Minibinder against a phenylacetic acid degradation protein: notes on a run of mutations

The site on this target sets a mixed chemical problem. Much of it is greasy, built from methionine, phenylalanine, proline and alanine side chains, and that part rewards a binder that can bury nonpolar surface. Scattered among these are acidic residues, an arginine and several threonines, which a buried polar group must either satisfy or avoid. Along one side runs a β-strand whose backbone can hydrogen-bond to a strand from a partner. A binder therefore has to match shape, charge and backbone at once. The target is a phenylacetic acid degradation protein from Pseudomonadota, and the sequence used may be only one domain of it. All structures and binding outcomes here came from a computational model, and none was measured.

Target sequence: MTQPTIDEVKAFLSKAFPEIVSMFGLQIEELSAQHSRVRLPAKSAVLRAGGTVAGPTLMTLADTATYVTILGAIGCNPAAFTTSLHINFLRKAPPGDLYAHTRLLKVGRSLAVGEVRITPASDDAVVVATATVTYSLPN
Starting binder sequence: GYPFRLTFSSDAFNDPEDLKLFALFMKRKLQKHHIANGNKKSIKKFYKKVLKQFKKFLKKNGASISSDEKEFLLLLKKAYKDMNFSFDKH

Computed backbone of the complex, before any changes:
Amino acid sequence: MTQPTIDEVKAFLSKAFPEIVSMFGLQIEELSAQHSRVRLPAKSAVLRAGGTVAGPTLMTLADTATYVTILGAIGCNPAAFTTSLHINFLRKAPPGDLYAHTRLLKVGRSLAVGEVRITPASDDAVVVATATVTYSLPN
Amino acid sequence: GYPFRLTFSSDAFNDPEDLKLFALFMKRKLQKHHIANGNKKSIKKFYKKVLKQFKKFLKKNGASISSDEKEFLLLLKKAYKDMNFSFDKH
């Protein structure tokens, strides 16, 4: 088994980063070695009544989605960590669930780079934010 | 090397709750960095660099430290102290 399943990645996150799981309620809906789609439910504890989504929530979503995709590519490993996150906030998020669509642009020996598009789950054509996230990988 | 670089547009922070969520985001980055490296001085450098960049960002965008921004800084300092207290003992 060279690639972890969605359930294995979820269990790994729950053990390593329980606050992400409990507060954000992230749901991994698609996971491959190069791509993922992660849902942030509208009922998440980090979203308030009225549907406003904070910038730091979107930063966490982009970072975690990239990490999830990296685990899909290299296996569950606690030693990978973020070295760079660049994010542009393009539109206010409408009420409702959000998706993070992530693709890995590179998985090298010592680093990985992911590109994230954050959209309403109701309309993938609307881009709320974009991010580029770089991870240091374990040797 | 560089432990963490963060850049974002100026409209990332719209109310006091945003600052609390950012503090939580940064706490998780410190936890990840600690798991990956285990080096107390590296983690301290990472935390200080991020806090310094955030303060610089606020000044550059015409923001002054408000009570909510001071609360954010205290939350980050507390998270930093909790980790430092543990690491200062070896």

The starting design was a 90-residue minibinder. In its model, strand 1 of the binder (R5 to F8) lay along the target strand containing T83, L85 and I87, with backbone hydrogen bonds between them. Helix 1 of the binder crossed the target's helical face, where F22 and F25 met M59 and where K27 and K29 formed salt bridges with E19 and D63. Each round below was compared with the working design, meaning the best one so far.

Round 1 tested S10G. Given this mutation, the binder would likely bind the target better, so G10 was carried forward. Residue 10 of the binder sits in the loop just after strand 1. The serine had no steady contact with the target, and the glycine came only lightly near F89. Nearby, T7 gained a backbone hydrogen bond to H86, F8 reached I87 and S9 hydrogen-bonded to N88. Glycine's flexibility may have let the strand settle more closely, though that is an inference.

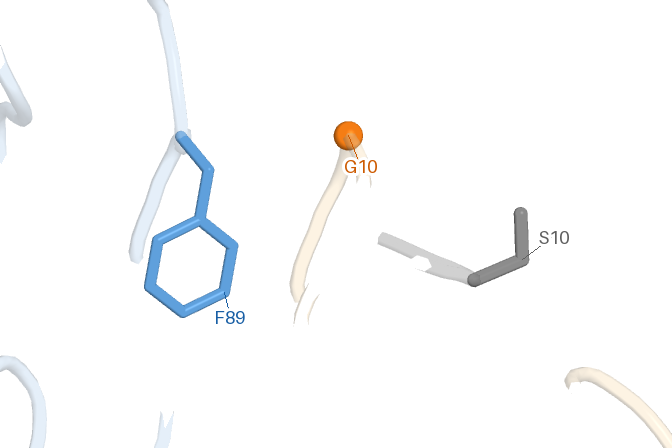
Close-up of S10G with the old binder laid onto the new pose, showing the old side chain in gray, the new one in orange and the target's F89 in blue. The close-ups each come from a single predicted structure, whose polar contacts are dashed; a bond that most other predictions lack is treated as absent in the text.

Round 2 combined D11V, K29Q and Q31R. Probably, the three together left the binder binding the target more tightly, and all three joined the working design. In the loop, residue 11 lightly touched F89 both before and after. On helix 1, K29 had paired its charge with D63 and hydrogen-bonded to T82; Q29 kept hydrogen bonds to both without the charge. Q31 had made no steady contact, whereas R31 hydrogen-bonded to the backbone of A16 and lay against F17. The salt bridge from K27 to E19 was lost. The new arginine contacts may have helped, but the mutations were never separated, so none can be given the credit.

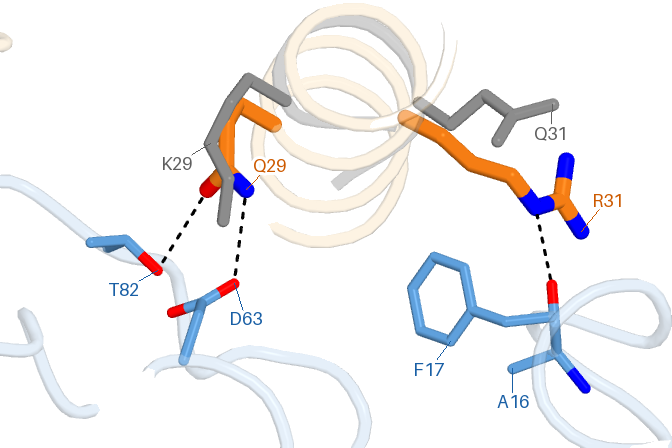
Close-up of K29Q and Q31R, with the target's A16, F17, D63 and T82.

Round 3 tested N37E. The sequence containing it was predicted to bind the target more loosely, and the working design kept N37. This residue lies toward the end of helix 1, where the asparagine brushed the target's F81. The glutamate made no steady contact. A likely reason is that a full negative charge gains nothing beside an aromatic ring.

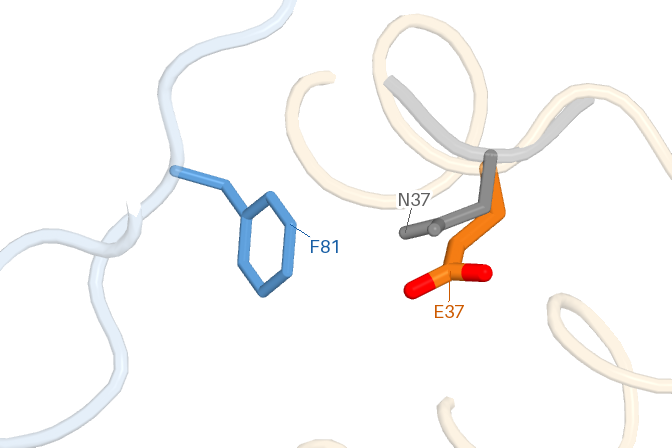
Close-up of N37E, with the target's F81.

Round 4 tested F25Q. Mutant: F25Q; predicted classification: strongly affinity-reducing. F25 therefore stayed. In the middle of helix 1, this phenylalanine lay against M59, T60, D63 and L85 of the target. With glutamine, the model did not settle on a reliable placement, so the new contacts cannot be read. The probable cause is the exchange of a large nonpolar ring for a polar amide at a largely greasy spot.

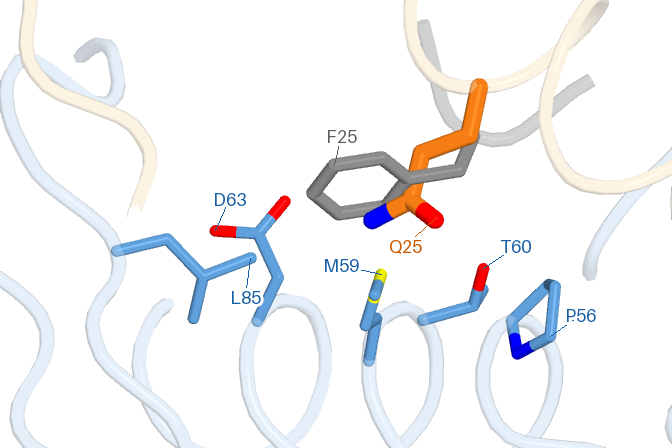
Close-up of F25Q, with the target's P56, M59, T60, D63 and L85.

Round 5 tested F22V. If given this mutation, the binder would likely bind the target no differently, and the working design was left alone. F22, one turn earlier on helix 1, touched P56 and M59. The smaller valine kept P56 but no longer reached M59, while the binder's L21 picked up P56. That neighboring contact may have made up for the lost bulk.

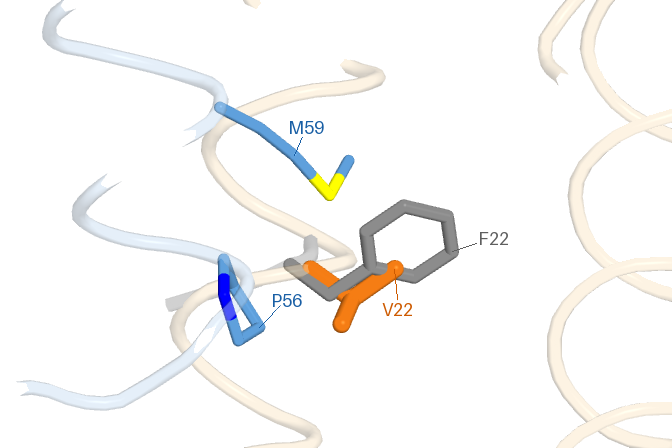
Close-up of F22V, with the target's P56 and M59.

Round 6 tested R28G. Probably, this left the binder binding the target just as tightly, and R28 was retained. The arginine, on helix 1, had lain against F17 and I20 and hydrogen-bonded to T60. Glycine, with no side chain to offer, only grazed F17 and I20. The binder's K27 regained a salt bridge with E19 and K32 met Y67, although F25 lost its contact with D63. The neighboring lysines may have compensated for the missing arginine.

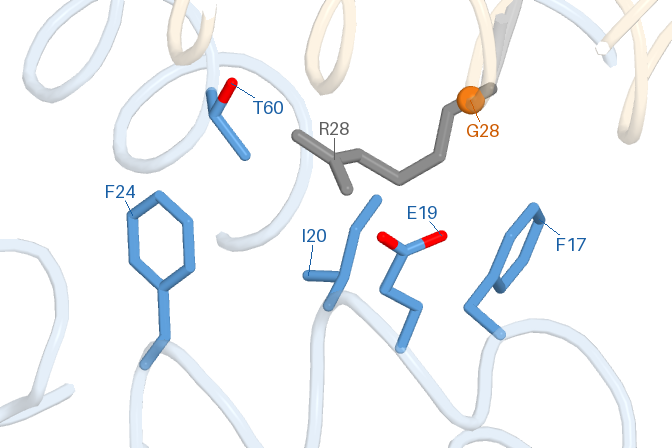
Close-up of R28G, with the target's F17, E19, I20, F24 and T60.

Round 7 tested D18P. The sequence containing it was predicted to bind the target more loosely, so D18 remained. Near the start of helix 1, this aspartate formed a salt bridge with the target's R48 and touched A54. The proline lightly touched P56 instead. D15 moved onto A54 and L21 onto P56, but A12 lost its backbone hydrogen bonding with G55. Losing the negative charge opposite R48 is the simplest explanation.

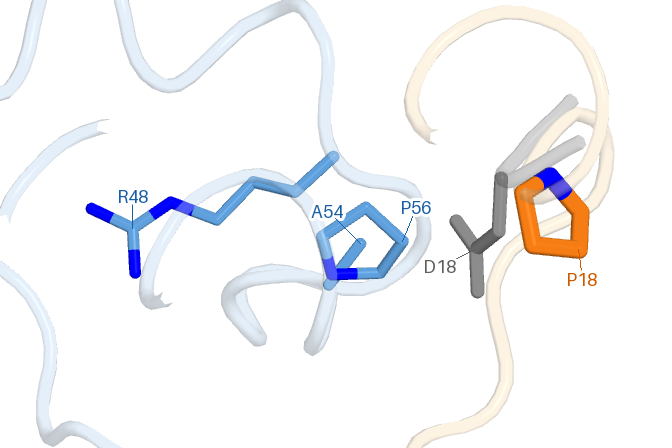
Close-up of D18P, with the target's R48, A54 and P56.

Round 8 tested F25M. Mutant: F25M; predicted classification: affinity-reducing. The working design kept its phenylalanine. Methionine is nonpolar and still met M59, but the contacts with T60, D63 and L85 disappeared. L21 gained P56, and K32 lost F81. Greasiness alone was apparently not enough here, and the flat, broad ring seems to matter too.

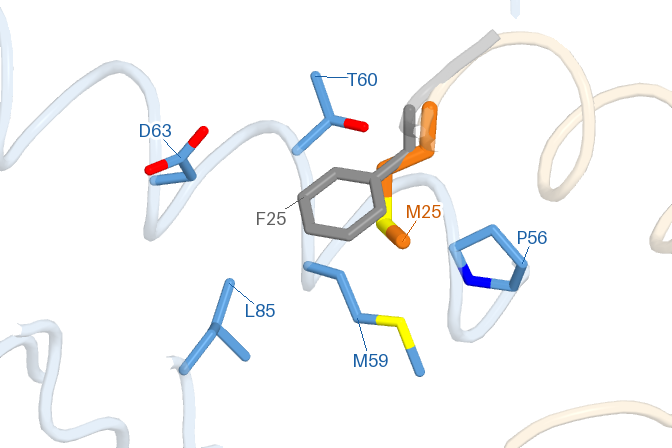
Close-up of F25M, with the target's P56, M59, T60, D63 and L85.

Round 9 combined A12V, E17D and F22I. If given all three, the binder would likely bind the target no differently, and none was taken up. In the loop before helix 1, A12 had shared backbone hydrogen bonding with G55 and touched F89; V12 kept only F89. Residue 17 had no steady contact as either acid. I22 still met both P56 and M59, and L21 added P56. The level result applies to the set, and gains and losses within it could have canceled.

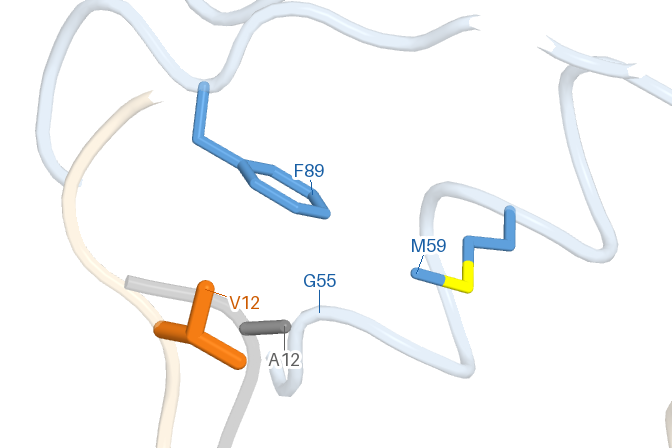
Close-up of A12V, with the target's G55, M59 and F89.

Round 10 tested R28W. Probably, this left the binder binding the target just as tightly, and R28 stayed in place. The tryptophan kept F17 and I20, added Y67, and exchanged the hydrogen bond to T60 for one to D63. K27 again paired with E19, L24 touched E19 and K32 met Y67, while F25 lost D63. The large aromatic surface may have replaced what the arginine supplied.

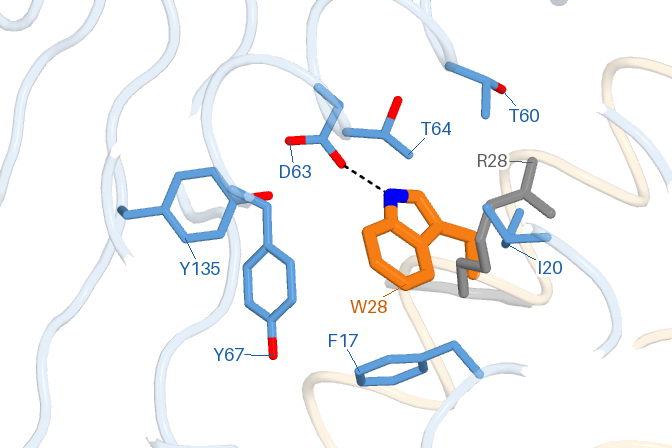
Close-up of R28W, with the target's F17, I20, T60, D63, T64, Y67 and Y135.

Round 11 tested F25Y. The sequence containing it was predicted to bind the target with unchanged tightness, and the working design did not change. The tyrosine ring held all of the phenylalanine's contacts, with M59, T60, D63 and L85, and added a hydrogen bond to D63. The binder's Q29 lost its own hydrogen bond to D63. One polar contact may simply have been traded for another.

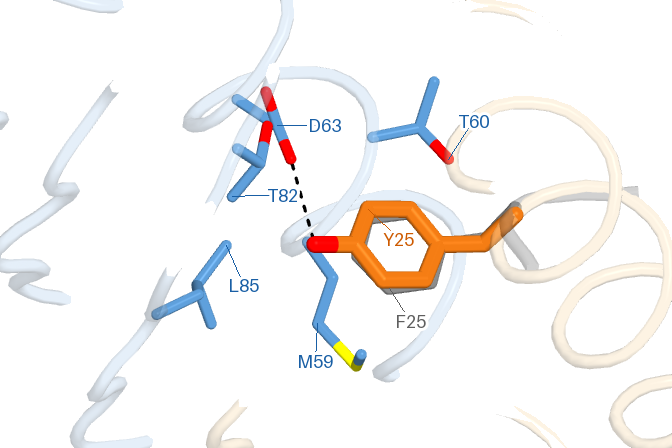
Close-up of F25Y, with the target's M59, T60, D63, T82 and L85.

Round 12 tested F8I. Mutant: F8I; predicted classification: affinity-enhancing. I8 entered the working design. On strand 1, the phenylalanine had touched M59, I87 and F89, and the isoleucine touched the same residues. Elsewhere, Y2 met S136, P3 met T83 and S9 lay against N88, while T7 lost its side-chain hydrogen bond to H86. A less bulky side chain may have let the binder's first residues sit closer, but the contacts at position 8 itself do not show why.

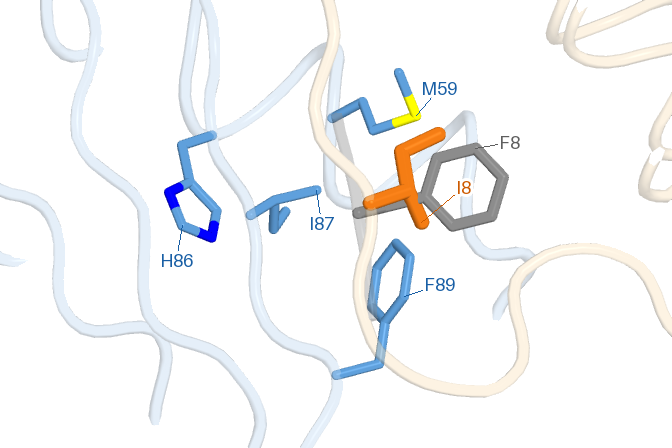
Close-up of F8I, with the target's M59, H86, I87 and F89.

Round 13 tested R28L. If given this mutation, the binder would likely bind the target worse, so R28 was kept. In the current working design the arginine paired with E19, hydrogen-bonded to T60 and lay against F17 and I20. Leucine kept only I20. K27 took over the salt bridge with E19 and F4 touched T82, but F25 lost D63 and F46 lost F81. Lost polar contacts cannot be the whole reason, since glycine had given them up at no predicted cost against an earlier working design. The contacts leave this result partly unexplained.

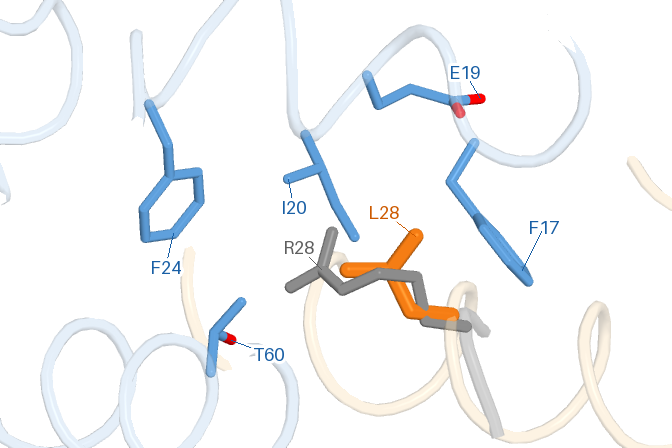
Close-up of R28L, with the target's F17, E19, I20, F24 and T60.

Round 14 combined T7S, V11L and N14Q. Probably, the trio left the binder binding the target less tightly, and it was set aside. S7 preserved the strand's backbone hydrogen bonding with L85 and I87 and hydrogen-bonded to H86. L11 grazed F89 much as V11 had. Q14 lost the light touch that N14 had on T52. Contacts from Y2 to S136 and from P3 to T83 also went, as did the hydrogen bond from S9 to N88. The looser hold around the binder's first strand fits the outcome, but no single mutation can be blamed.

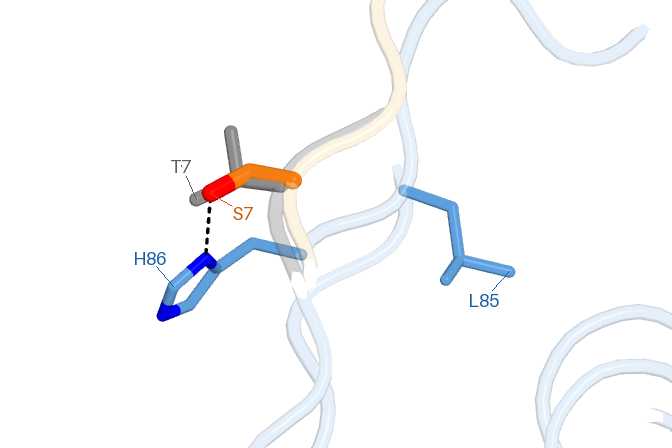
Close-up of T7S, with the target's L85 and H86.

Round 15 tested L24I. The sequence containing it was predicted to bind the target much more loosely, and L24 stayed. This helix 1 leucine only lightly touched the target's M23, and the isoleucine met the target's F24 instead. Y2 lost S136, and R28 lost both its salt bridge with E19 and its hydrogen bond to T60. These shifts seem too small to account for so large a predicted drop, and the cause remains open.

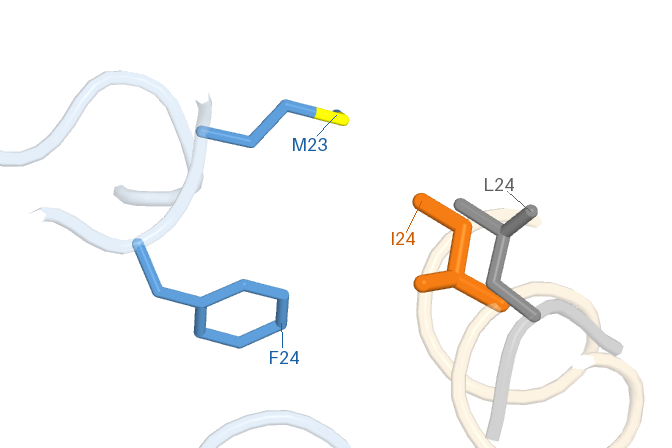
Close-up of L24I, with the target's M23 and F24.

Round 16 tested I8A. Mutant: I8A; predicted classification: affinity-enhancing. A8 replaced I8 in the working design. The alanine gave up M59 and I87 and kept only F89. In exchange, T7 hydrogen-bonded to H86 through both its backbone and its side chain, and the binder's F57, on helix 2, reached M59. S9 lost its contact with N88. As with the step from phenylalanine to isoleucine, less bulk at this strand position may be what helped.

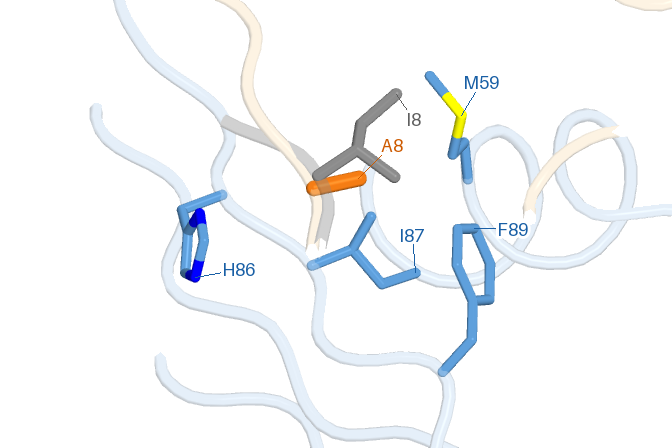
Close-up of I8A, with the target's M59, H86, I87 and F89.

Round 17 tested F22L. If given this mutation, the binder would likely bind the target no differently, and F22 was retained. The leucine still touched P56 but lost M59, just as valine had. Some nonpolar bulk against the proline seems to be sufficient here.

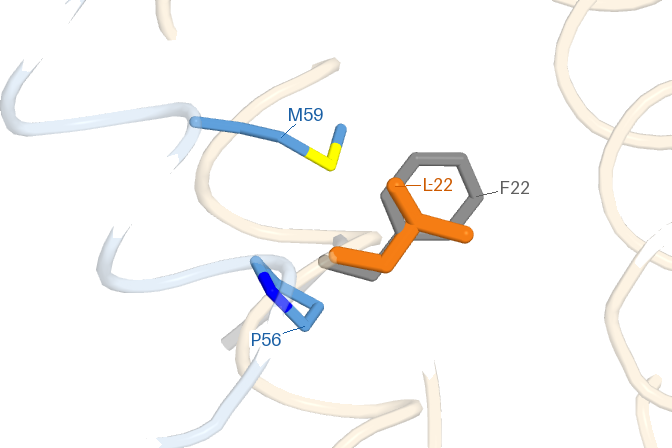
Close-up of F22L, with the target's P56 and M59.

Round 18 tested F22W. Probably, this left the binder binding the target less tightly, and the working design kept F22. The tryptophan touched both P56 and M59, as the phenylalanine had. Around it, though, A12 lost its backbone hydrogen bonding with G55 and D18 lost A54. The larger ring may have been too big for the space and pushed its neighbors away.

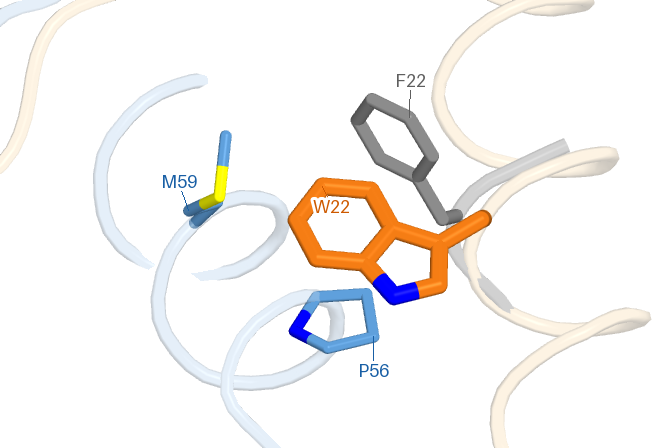
Close-up of F22W, with the target's P56 and M59.

Round 19 tested D15I. The sequence containing it was predicted to bind the target more loosely, and D15 was kept. This loop aspartate, just ahead of helix 1, lay against R48. The isoleucine made no steady contact. A12 gained a backbone hydrogen bond to R48 and F13 reached M59 and F89, but T7 lost its backbone hydrogen bond to H86 and D18 lost A54. An acid beside an arginine is a natural match that isoleucine cannot offer.

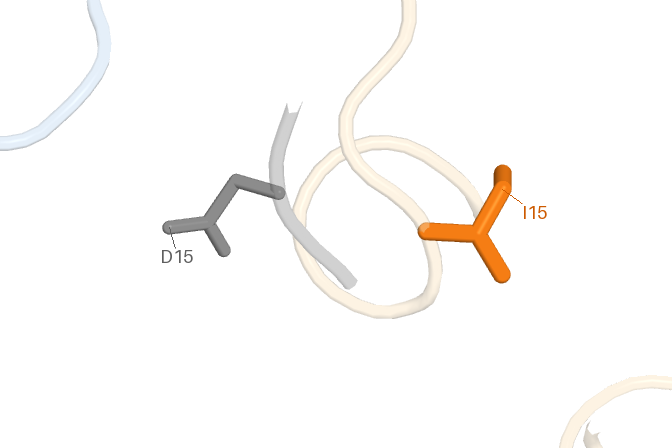
Close-up of D15I with the old binder laid onto the new pose, where no target residue is close enough to be drawn.

The best design was therefore the one reached in round 16, carrying F8A, S10G, D11V, K29Q and Q31R relative to the start. It was predicted to bind far better than the starting design, and its modelled interface was a confident one.

Final binder sequence: GYPFRLTASGVAFNDPEDLKLFALFMKRQLRKHHIANGNKKSIKKFYKKVLKQFKKFLKKNGASISSDEKEFLLLLKKAYKDMNFSFDKH

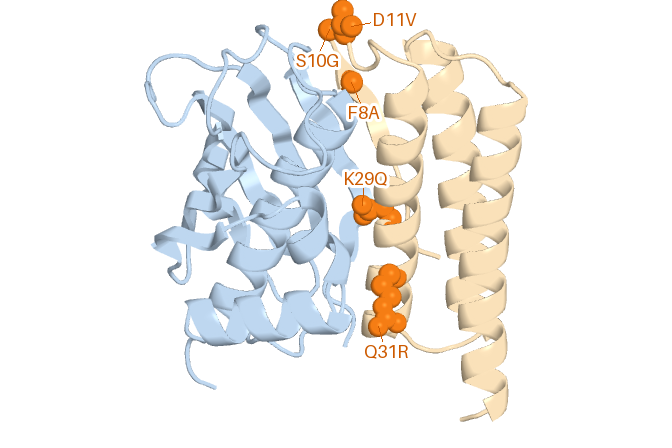
The whole final complex, with the target in pale blue, the binder in pale orange and the side chains that differ from the start as orange spheres.

Taken together, the predictions favor a binder that pairs its first strand with the target strand from T83 to F89 through backbone hydrogen bonds. Within that strand they favor a small residue at position 8, where alanine did better than isoleucine and isoleucine better than phenylalanine, and a glycine just after it at position 10.

On helix 1, position 25 carries much of the greasy contact and wants an aromatic ring against M59, T60, D63 and L85. Phenylalanine and tyrosine were predicted equal, methionine worse and glutamine far worse. Position 22 wants a nonpolar side chain of moderate size against P56. Valine and leucine matched phenylalanine, isoleucine did so only within a combination, and tryptophan appeared too large. Leucine is worth keeping at position 24, though the reason is unclear.

Near R48 the predictions favor acids at positions 15 and 18, and they advise against a new acid at position 37, beside F81. Position 28 is more forgiving: glycine and tryptophan equaled arginine, but leucine did not. Glutamine at 29, near D63 and T82, and arginine at 31, near A16 and F17, belong to a favorable set that also included valine at 11, so their separate worth is unknown. What to avoid, on these predictions, is bulk at position 8, a polar amide in place of the ring at 25, and the loss of the acids that face R48.